# Substitutions in a minibinder against the At1g61320/AtMIF1 LRR domain-containing protein

Target, the At1g61320/AtMIF1 LRR domain-containing protein from Asteraceae (possibly one domain of it): MRVLVFDKHFSRKFAINGALVRNGFIRIINQVLCLHKGPILKFHLYIPNISLDIFQEIDQWMLVLSRNGVKELILNNLNRRYELPSHVFSCQELTNLELHKCFFKPPLEFDGFLNLEDLYLENVNFGAKLCGTQISLPQLKALSIQSCTNVYNFNIKATKLQSLFVIACPDAMLL

Starting binder: RPLTEAEITLLVIAESLKSVAADKSGPDQPVTIKMSPNGPGFDEAIEVKRKDLAAFIAALEAEVRRRQ

The predicted pose of the binder on its target:
């Protein structure tokens, strides 16, 4: 099991002149994921505010994670809002999910995360109204929702919830 | 009139707790709830026993109606 952390200290090593940061940053992460064998326990990615092209690469990284049983995923996004690809919703072994500045728009087939215990959402947009789909989070113990929008479209079943933290959800595009 | 940010926060809390309130197991187990409708800061966490969640949810929904 591996822990892969690409935090802002990692991104700072490639900071200066934009384009250089992008190419080196992407190439190293691609190499680590390409050479990795076996399950990935944790993937922590700080997404710096650089070129828009980086999201296509991140989509491919999410695909690799979905095939390698990722349990902990942290996307700390400082770029423009990232639309989660369907691959993230295929990560059925997730126990911890932390999202910053994403669109959370699961595909219609998505029923929930069966093993998810901790869900942290900051500045997440849940998109347009879904047709009554309830997301099953049967193991969820902790939920944080901070500064999220369209939150009425986030309908969950979480019977084991022990901690609920809700801060400043300003978007009233709603009732 | 449209809902305020604070009213939205109360309704999000109420909706998130409904499935917990429907589950009758562990009636004395606490659920820790923190509400900060005006942003991060000085609101303290409260504990509500699972058996009391239905009344807590109703109180949140009633408070939103009172403000409307």
């Amino acid at each position: 099991m591996r822990v892969l952390v690409f935090d802002k200290h990692f991104s700072r090593k490639f900071a200066i002149n934009g384009a250089l940061v992008r190419n080196g940053f992407i190439r190293i992460i691609n190499q680590v994921l390409c050479l990795h064998k076996g399950p990935i326990l944790k993937f922590h990615l700080y997404i710096p505010n650089i070129s828009l092209d980086i999201f296509q690469e991140i989509d491919q990284w999410m695909l690799v994670l979905s095939r390698n049983g990722v349990k902990e995923l942290i996307l700390n996004n400082l770029n423009r809002r990232y639309e989660l690809p369907s691959h993230v919703f295929s990560c059925q072994e997730l126990t911890n999910l932390e999202l910053h500045k994403c669109f959370f728009k699961p595909p219609l087939e998505f029923d929930g995360f069966l093993n998810l215990e901790d869900l942290y959402l900051e500045n997440v947009n849940f998109g347009a109204k879904l047709c009554g789909t309830q997301i099953s989070l049967p193991q969820l113990k902790a939920l944080s929702i901070q500064s999220c929008t369209n939150v009425y479209n986030f309908n969950i079943k979480a019977t084991k919830l022990q901690s609920l933290f809700v801060i400043a959800c300003p978007d009233a595009m709603l009732l | 009139r449209p809902l305020t940010e604070a009213e939205i926060t109360l309704l999000v809390i109420a909706e998130s707790l409904k499935s917990v309130a429907a589950d009758k197991s562990g009636p004395d187990q606490p659920v820790t709830i923190k509400m900060s409708p005006n942003g991060p800061g000085f609101d303290e966490a409260i504990e509500v026993k699972r058996k009391d969640l239905a009344a807590f949810i109703a109180a949140l929904e009633a408070e939103v109606r009172r403000r409307q």

Every structure here, and every gain, loss or tie in binding, is a computational estimate rather than a measurement.

## Round 1

On this prediction, p.Glu5Phe with p.Val20Leu would make binding much weaker than in the parent (the best design so far, here the starting binder). In the binder's first helix, Glu5 had rested against target Ala168 and Pro170, and Val20 against target Leu161. The variant could not be placed reliably on the target, so the contacts could not show whether either larger side chain was responsible.

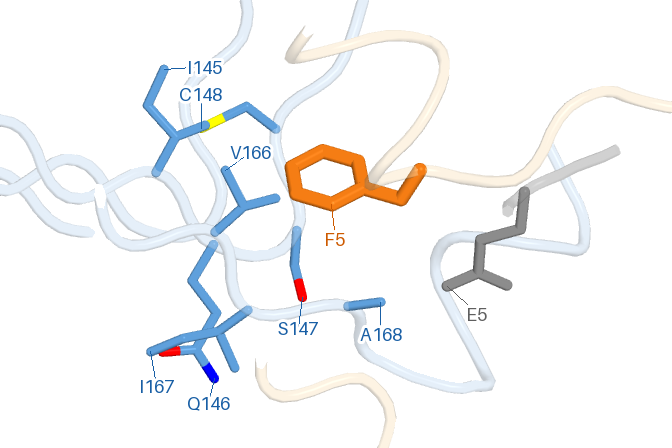
p.Glu5Phe near target Val166, Ile167 and Ala168, with the old side chain gray, the new one orange and target residues blue. Each close-up shows one of several predicted models, with close polar atoms joined by dashes; the text follows the consensus of the predictions, so the two can differ.

## Round 2

When p.Thr9Ser, p.Asp23Asn and p.Ser36Asp were modeled, the complex was strongly destabilized. Ser9, a methyl group short of threonine, only grazed target Val166, where Thr9 had packed. In the binder's loops, Asn23 added a hydrogen bond to the backbone of target Thr159, while Asp36 kept the backbone bond to target Val166 but lost the one to Ala168. The losses plausibly outweighed the new bond.

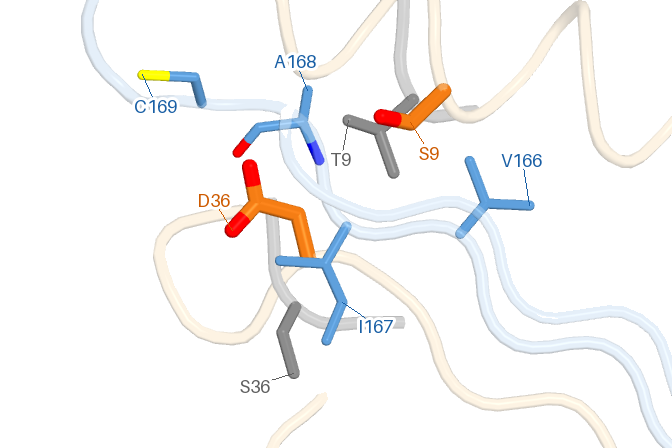
p.Ser36Asp and p.Thr9Ser with target Val166 through Cys169.

## Round 3

Together, p.Thr32Val, p.Lys34Met and p.Ser36Tyr likely made the design a looser binder than the parent. Binder strand positions 32 and 34 kept their backbone hydrogen bonds to target Gln162, Leu164 and Val166, as main-chain pairing can with many side chains. Met34 lay against target Phe165 just as lysine had. The only evident loss was the bond from position 36 to target Ala168.

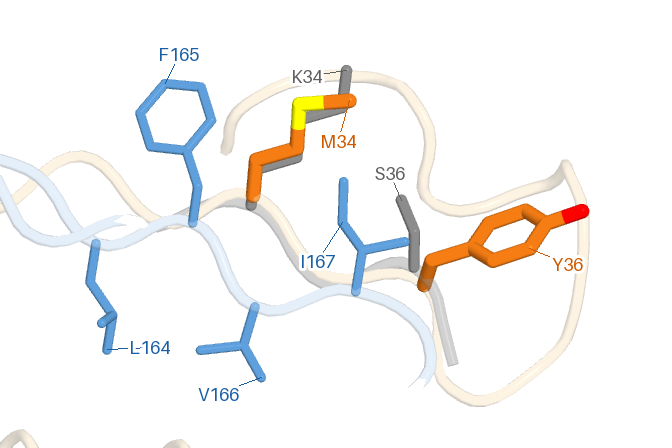
p.Ser36Tyr and p.Lys34Met with target Leu164 through Ile167.

## Round 4

If p.Ile8Pro and p.Thr32Ile were made, binding would probably be compromised. Pro8 met target Asp171 where isoleucine had made only glancing contacts. Ile32 kept the strand pairing and reached target Ser163, but binder Val31 lost target Gln162. Proline lacks the amide hydrogen a helix uses, so strain in the first helix was one possible cause.

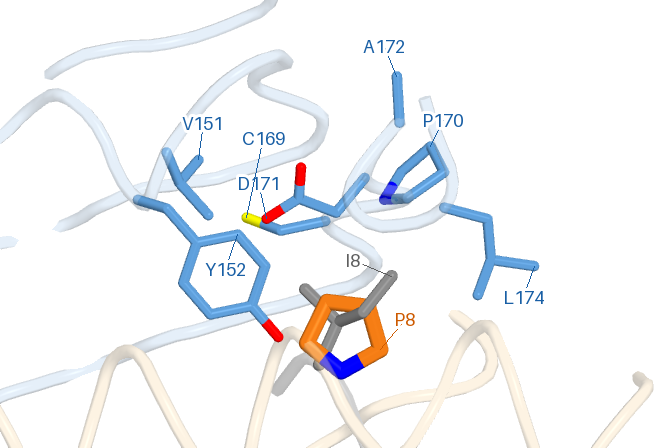
p.Ile8Pro near target Val151, Tyr152, Pro170 and Asp171.

## Round 5

The variant with p.Glu5Lys and p.Val31Asp was predicted to bind far less tightly than the parent. It reversed the charge beside target Ala168 and Pro170, and put a carboxylate, generally poor in strands, where valine had met target Gln162. No trustworthy binding arrangement emerged, leaving both explanations open.

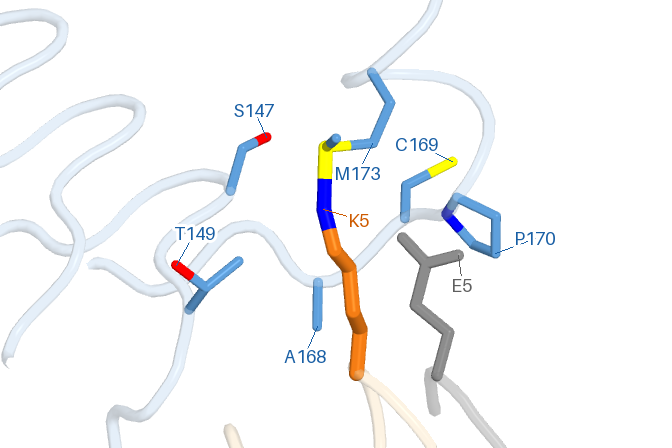
p.Glu5Lys near target Ala168, Cys169 and Pro170.

## Round 6

Applied to the parent, p.Val20Ile, p.Ile33Val and p.Ser36Phe strongly disfavored modeled binding. The old residues had contacted target Leu161, Leu164 (faintly) and Val166 through Ala168, respectively. Again the binder's placement was uncertain. Both variants that enlarged Val20 had ended this way, hinting at limited room there, though each carried other substitutions.

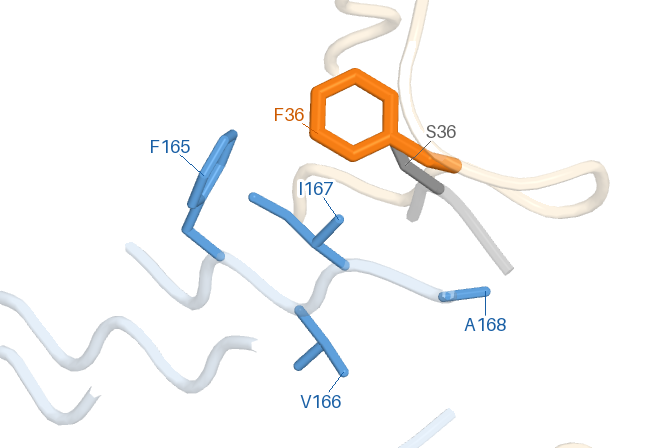
p.Ser36Phe with target Phe165 through Ala168.

## Round 7

The prediction for p.Thr9Asn, p.Ile13Met and p.Ser36Gly was weaker binding. Met13 preserved the helix's contacts with target Leu164 and Val166, but polar Asn9 merely brushed Val166. Gly36, with no side chain, gave up the contact with target Ile167 and also lost the backbone bond to Ala168. Thinner coverage of this hydrophobic stretch was a reasonable explanation.

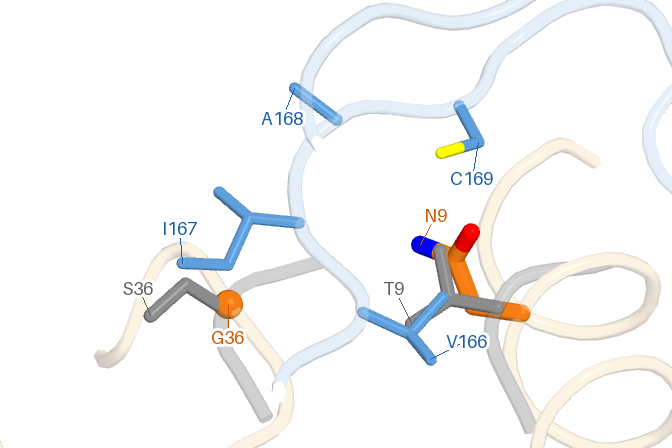
p.Ser36Gly and p.Thr9Asn with target Val166 through Cys169.

## Round 8

Modeling p.Ser16Val with p.Ser36Asn stabilized the complex. Ser16, in the first helix, had touched only target Leu164, whereas valine also reached target Leu143 and Ile156. Replacing a hydroxyl with a nonpolar branch suited that greasy cluster and probably drove the gain, although it was not tested alone.

Asn36 kept target Ile167 and the backbone bond to Val166. It lost the bond to Ala168, like the Asp, Tyr and Gly variants, so that bond was apparently dispensable. This design became the parent.

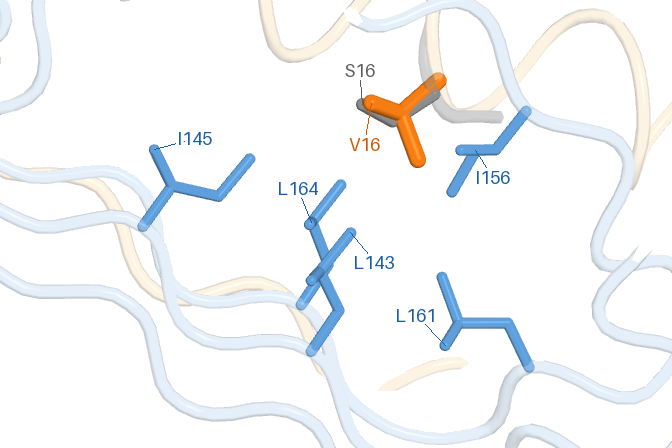
p.Ser16Val among target Leu143, Ile156, Leu161 and Leu164.

## Round 9

The combination of p.Glu5Ser, p.Ser19Glu and p.Arg50Met likely made a far looser binder. Ser5 gained a hydrogen bond to the backbone of target Cys169. Glu19 stayed against target Lys157 but lost serine's bond to the Ala158 backbone. In the second helix, Met50 could not replace arginine's bond to the backbone of target Thr159. Losing both anchors on this target loop probably did the damage.

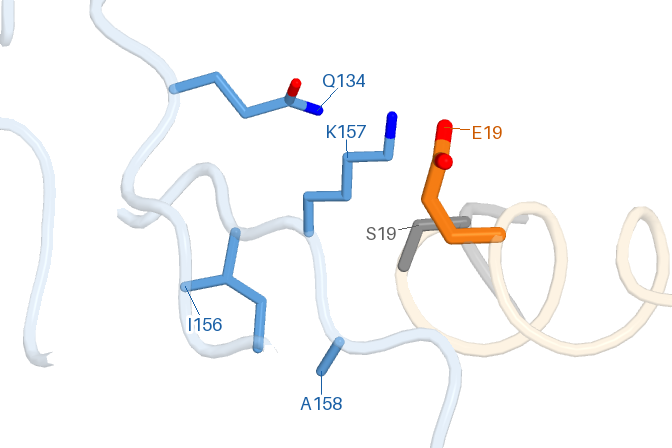
p.Ser19Glu beside target Ile156, Lys157 and Ala158.

## Round 10

With p.Pro37Ala, p.Ala45Leu and p.Ala59Gly, binding would probably be improved. None of these binder positions had held a lasting contact with the target. Afterward, loop residue Leu45 skimmed target Phe165, and binder Lys34 picked up target Ile167. The extra nonpolar contact may have helped, but it explained the gain only in part. All three were carried forward.

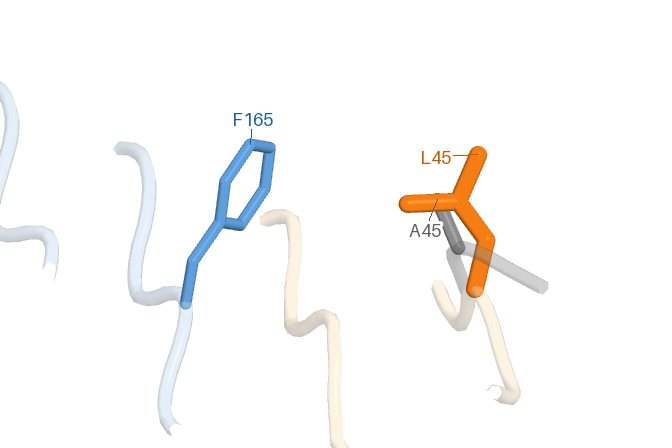
p.Ala45Leu beside target Phe165.

## Round 11

The variant with p.Val12Ile and p.Asp23Pro bound less tightly than the parent in the model. Ile12 kept target Val151 and Val166 and added Cys169. Pro23 lost aspartate's contact with target Thr159, which binder Ala21 now touched and bonded to through the backbone. Proline may have reshaped the binder loop unfavorably, but the contacts alone did not account for the decline.

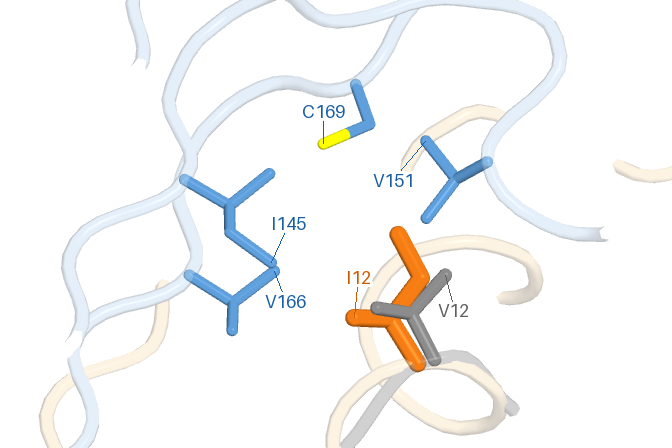
p.Val12Ile with target Ile145, Val151, Val166 and Cys169.

## Round 12

Applied to the parent, p.Val12Ile, p.Glu15Lys and p.Thr32Ala were computed to be roughly binding-neutral. Ile12 held valine's contacts, and Ala32 preserved the strand pairing. Unlike glutamate, Lys15 reached target Tyr152 and Asn155, bonding to the Tyr152 backbone, while binder Ile8 gained target Ala172. These additions brought no net benefit, and the parent stayed. The apparent tolerance of Ile12 cast more suspicion on Pro23 in round 11.

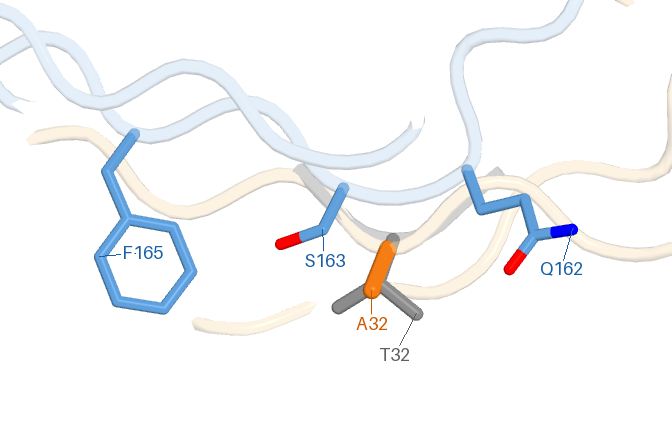
p.Thr32Ala with target Gln162, Ser163 and Phe165.

## Round 13

On this prediction, p.Glu5Tyr, p.Thr9Val and p.Pro30Leu would weaken binding. Tyr5 leaned on target Pro170 instead of Ala168 and Cys169. Val9 still met target Val166, but binder Val12 lost it, and position 30 remained marginal to target Gln162. The aromatic ring may have nudged the helix out of place.

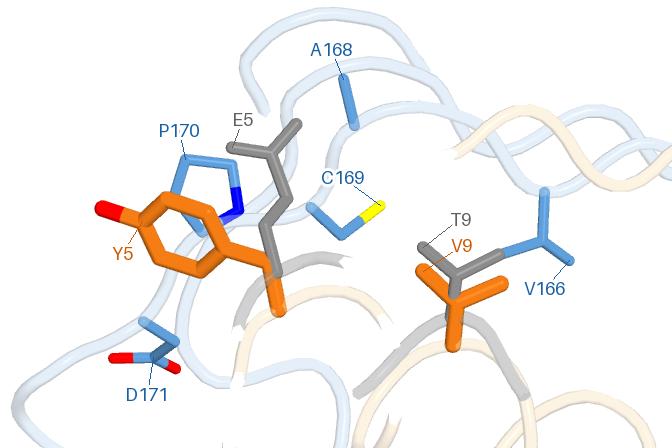
p.Glu5Tyr and p.Thr9Val with target Val166, Ala168, Cys169 and Pro170.

## Round 14

When p.Arg1Lys, p.Asp43Asn and p.Phe56Tyr were modeled, the complex was stabilized. Binder position 1, at the N-terminus, and position 56, in the second helix, had no persistent target contact before or after. Asn43 lost aspartate's faint touch on target Ile167, and binder Lys34 also let go of Ile167. The contacts did not explain this gain. The variant became the parent.

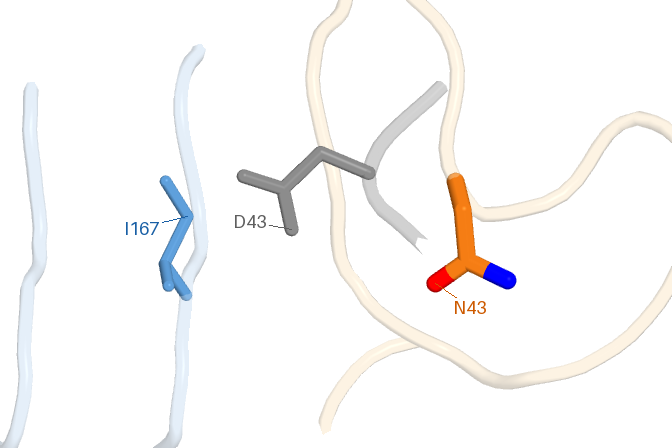
p.Asp43Asn near target Ile167.

## Round 15

Combining p.Val31Arg, p.Asn36Tyr and p.Arg50Gln likely made the binder much looser. Gln50 lost the hydrogen bond to the backbone of target Thr159, and Arg31 took it over, leaving target Gln162. Tyr36 added target Phe165 to its Ile167 contact and formed backbone bonds with target Leu164 and Val166, the partners of binder Lys34 in the parent, suggesting a slipped strand register.

The whole binder shifted. Its first helix gained contacts with target Tyr152 and Asp171, but Glu5 lost target Cys169, and Thr9 and Val12 both lost target Val166. That displacement probably cost more than the new contacts returned.

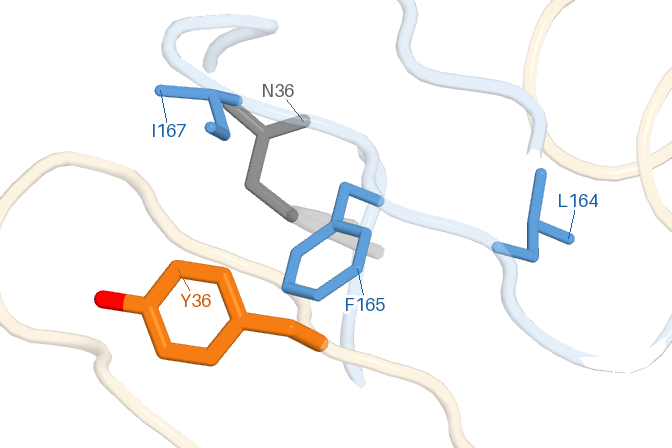
p.Asn36Tyr with target Leu164, Phe165 and Ile167, the old binder laid onto the new pose.

## The final design and what the target wants

The best design came from round 14 and was predicted to bind far better than the start, with a confidently modeled interface. It carried p.Arg1Lys, p.Ser16Val, p.Ser36Asn, p.Pro37Ala, p.Asp43Asn, p.Ala45Leu, p.Phe56Tyr and p.Ala59Gly.

Final binder: KPLTEAEITLLVIAEVLKSVAADKSGPDQPVTIKMNANGPGFNELIEVKRKDLAAYIAGLEAEVRRRQ

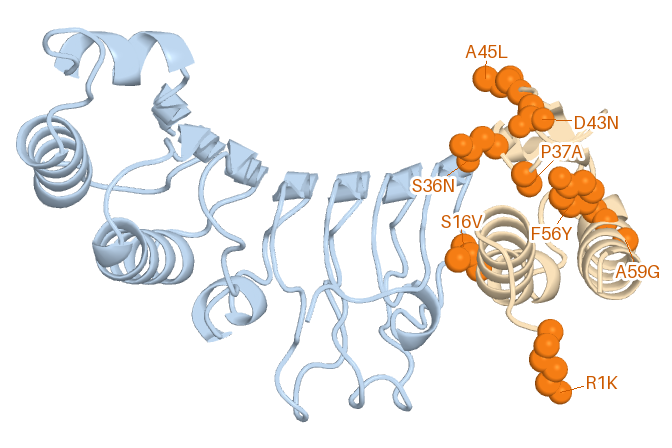
The final complex, target pale blue and binder pale orange, with side chains that differ from the start as orange spheres.

The predictions favored a nonpolar helix face, with binder Val12, Ile13, Val16, Leu17 and Val20 covering target Leu143, Val151, Leu161, Leu164 and Val166. A small hydrophobic side chain at 16 was the most readily explained gain. Beside the helix, they favored a strand paired through binder positions 32 and 34 with target Gln162, Leu164 and Val166, where the backbone bonds survived several side-chain changes. Small, polar Ser19 and long, hydrogen-bond-donating Arg50 secured the backbone of target Ala158 and Thr159, while Asn36 sat against target Ile167.

The predictions argued against replacing Glu5, Thr9 or Arg50, enlarging Val20, placing a charge at 31, an aromatic at 36, or proline at 8 or 23. Since every substitution was tested alongside others, these preferences remain inferences.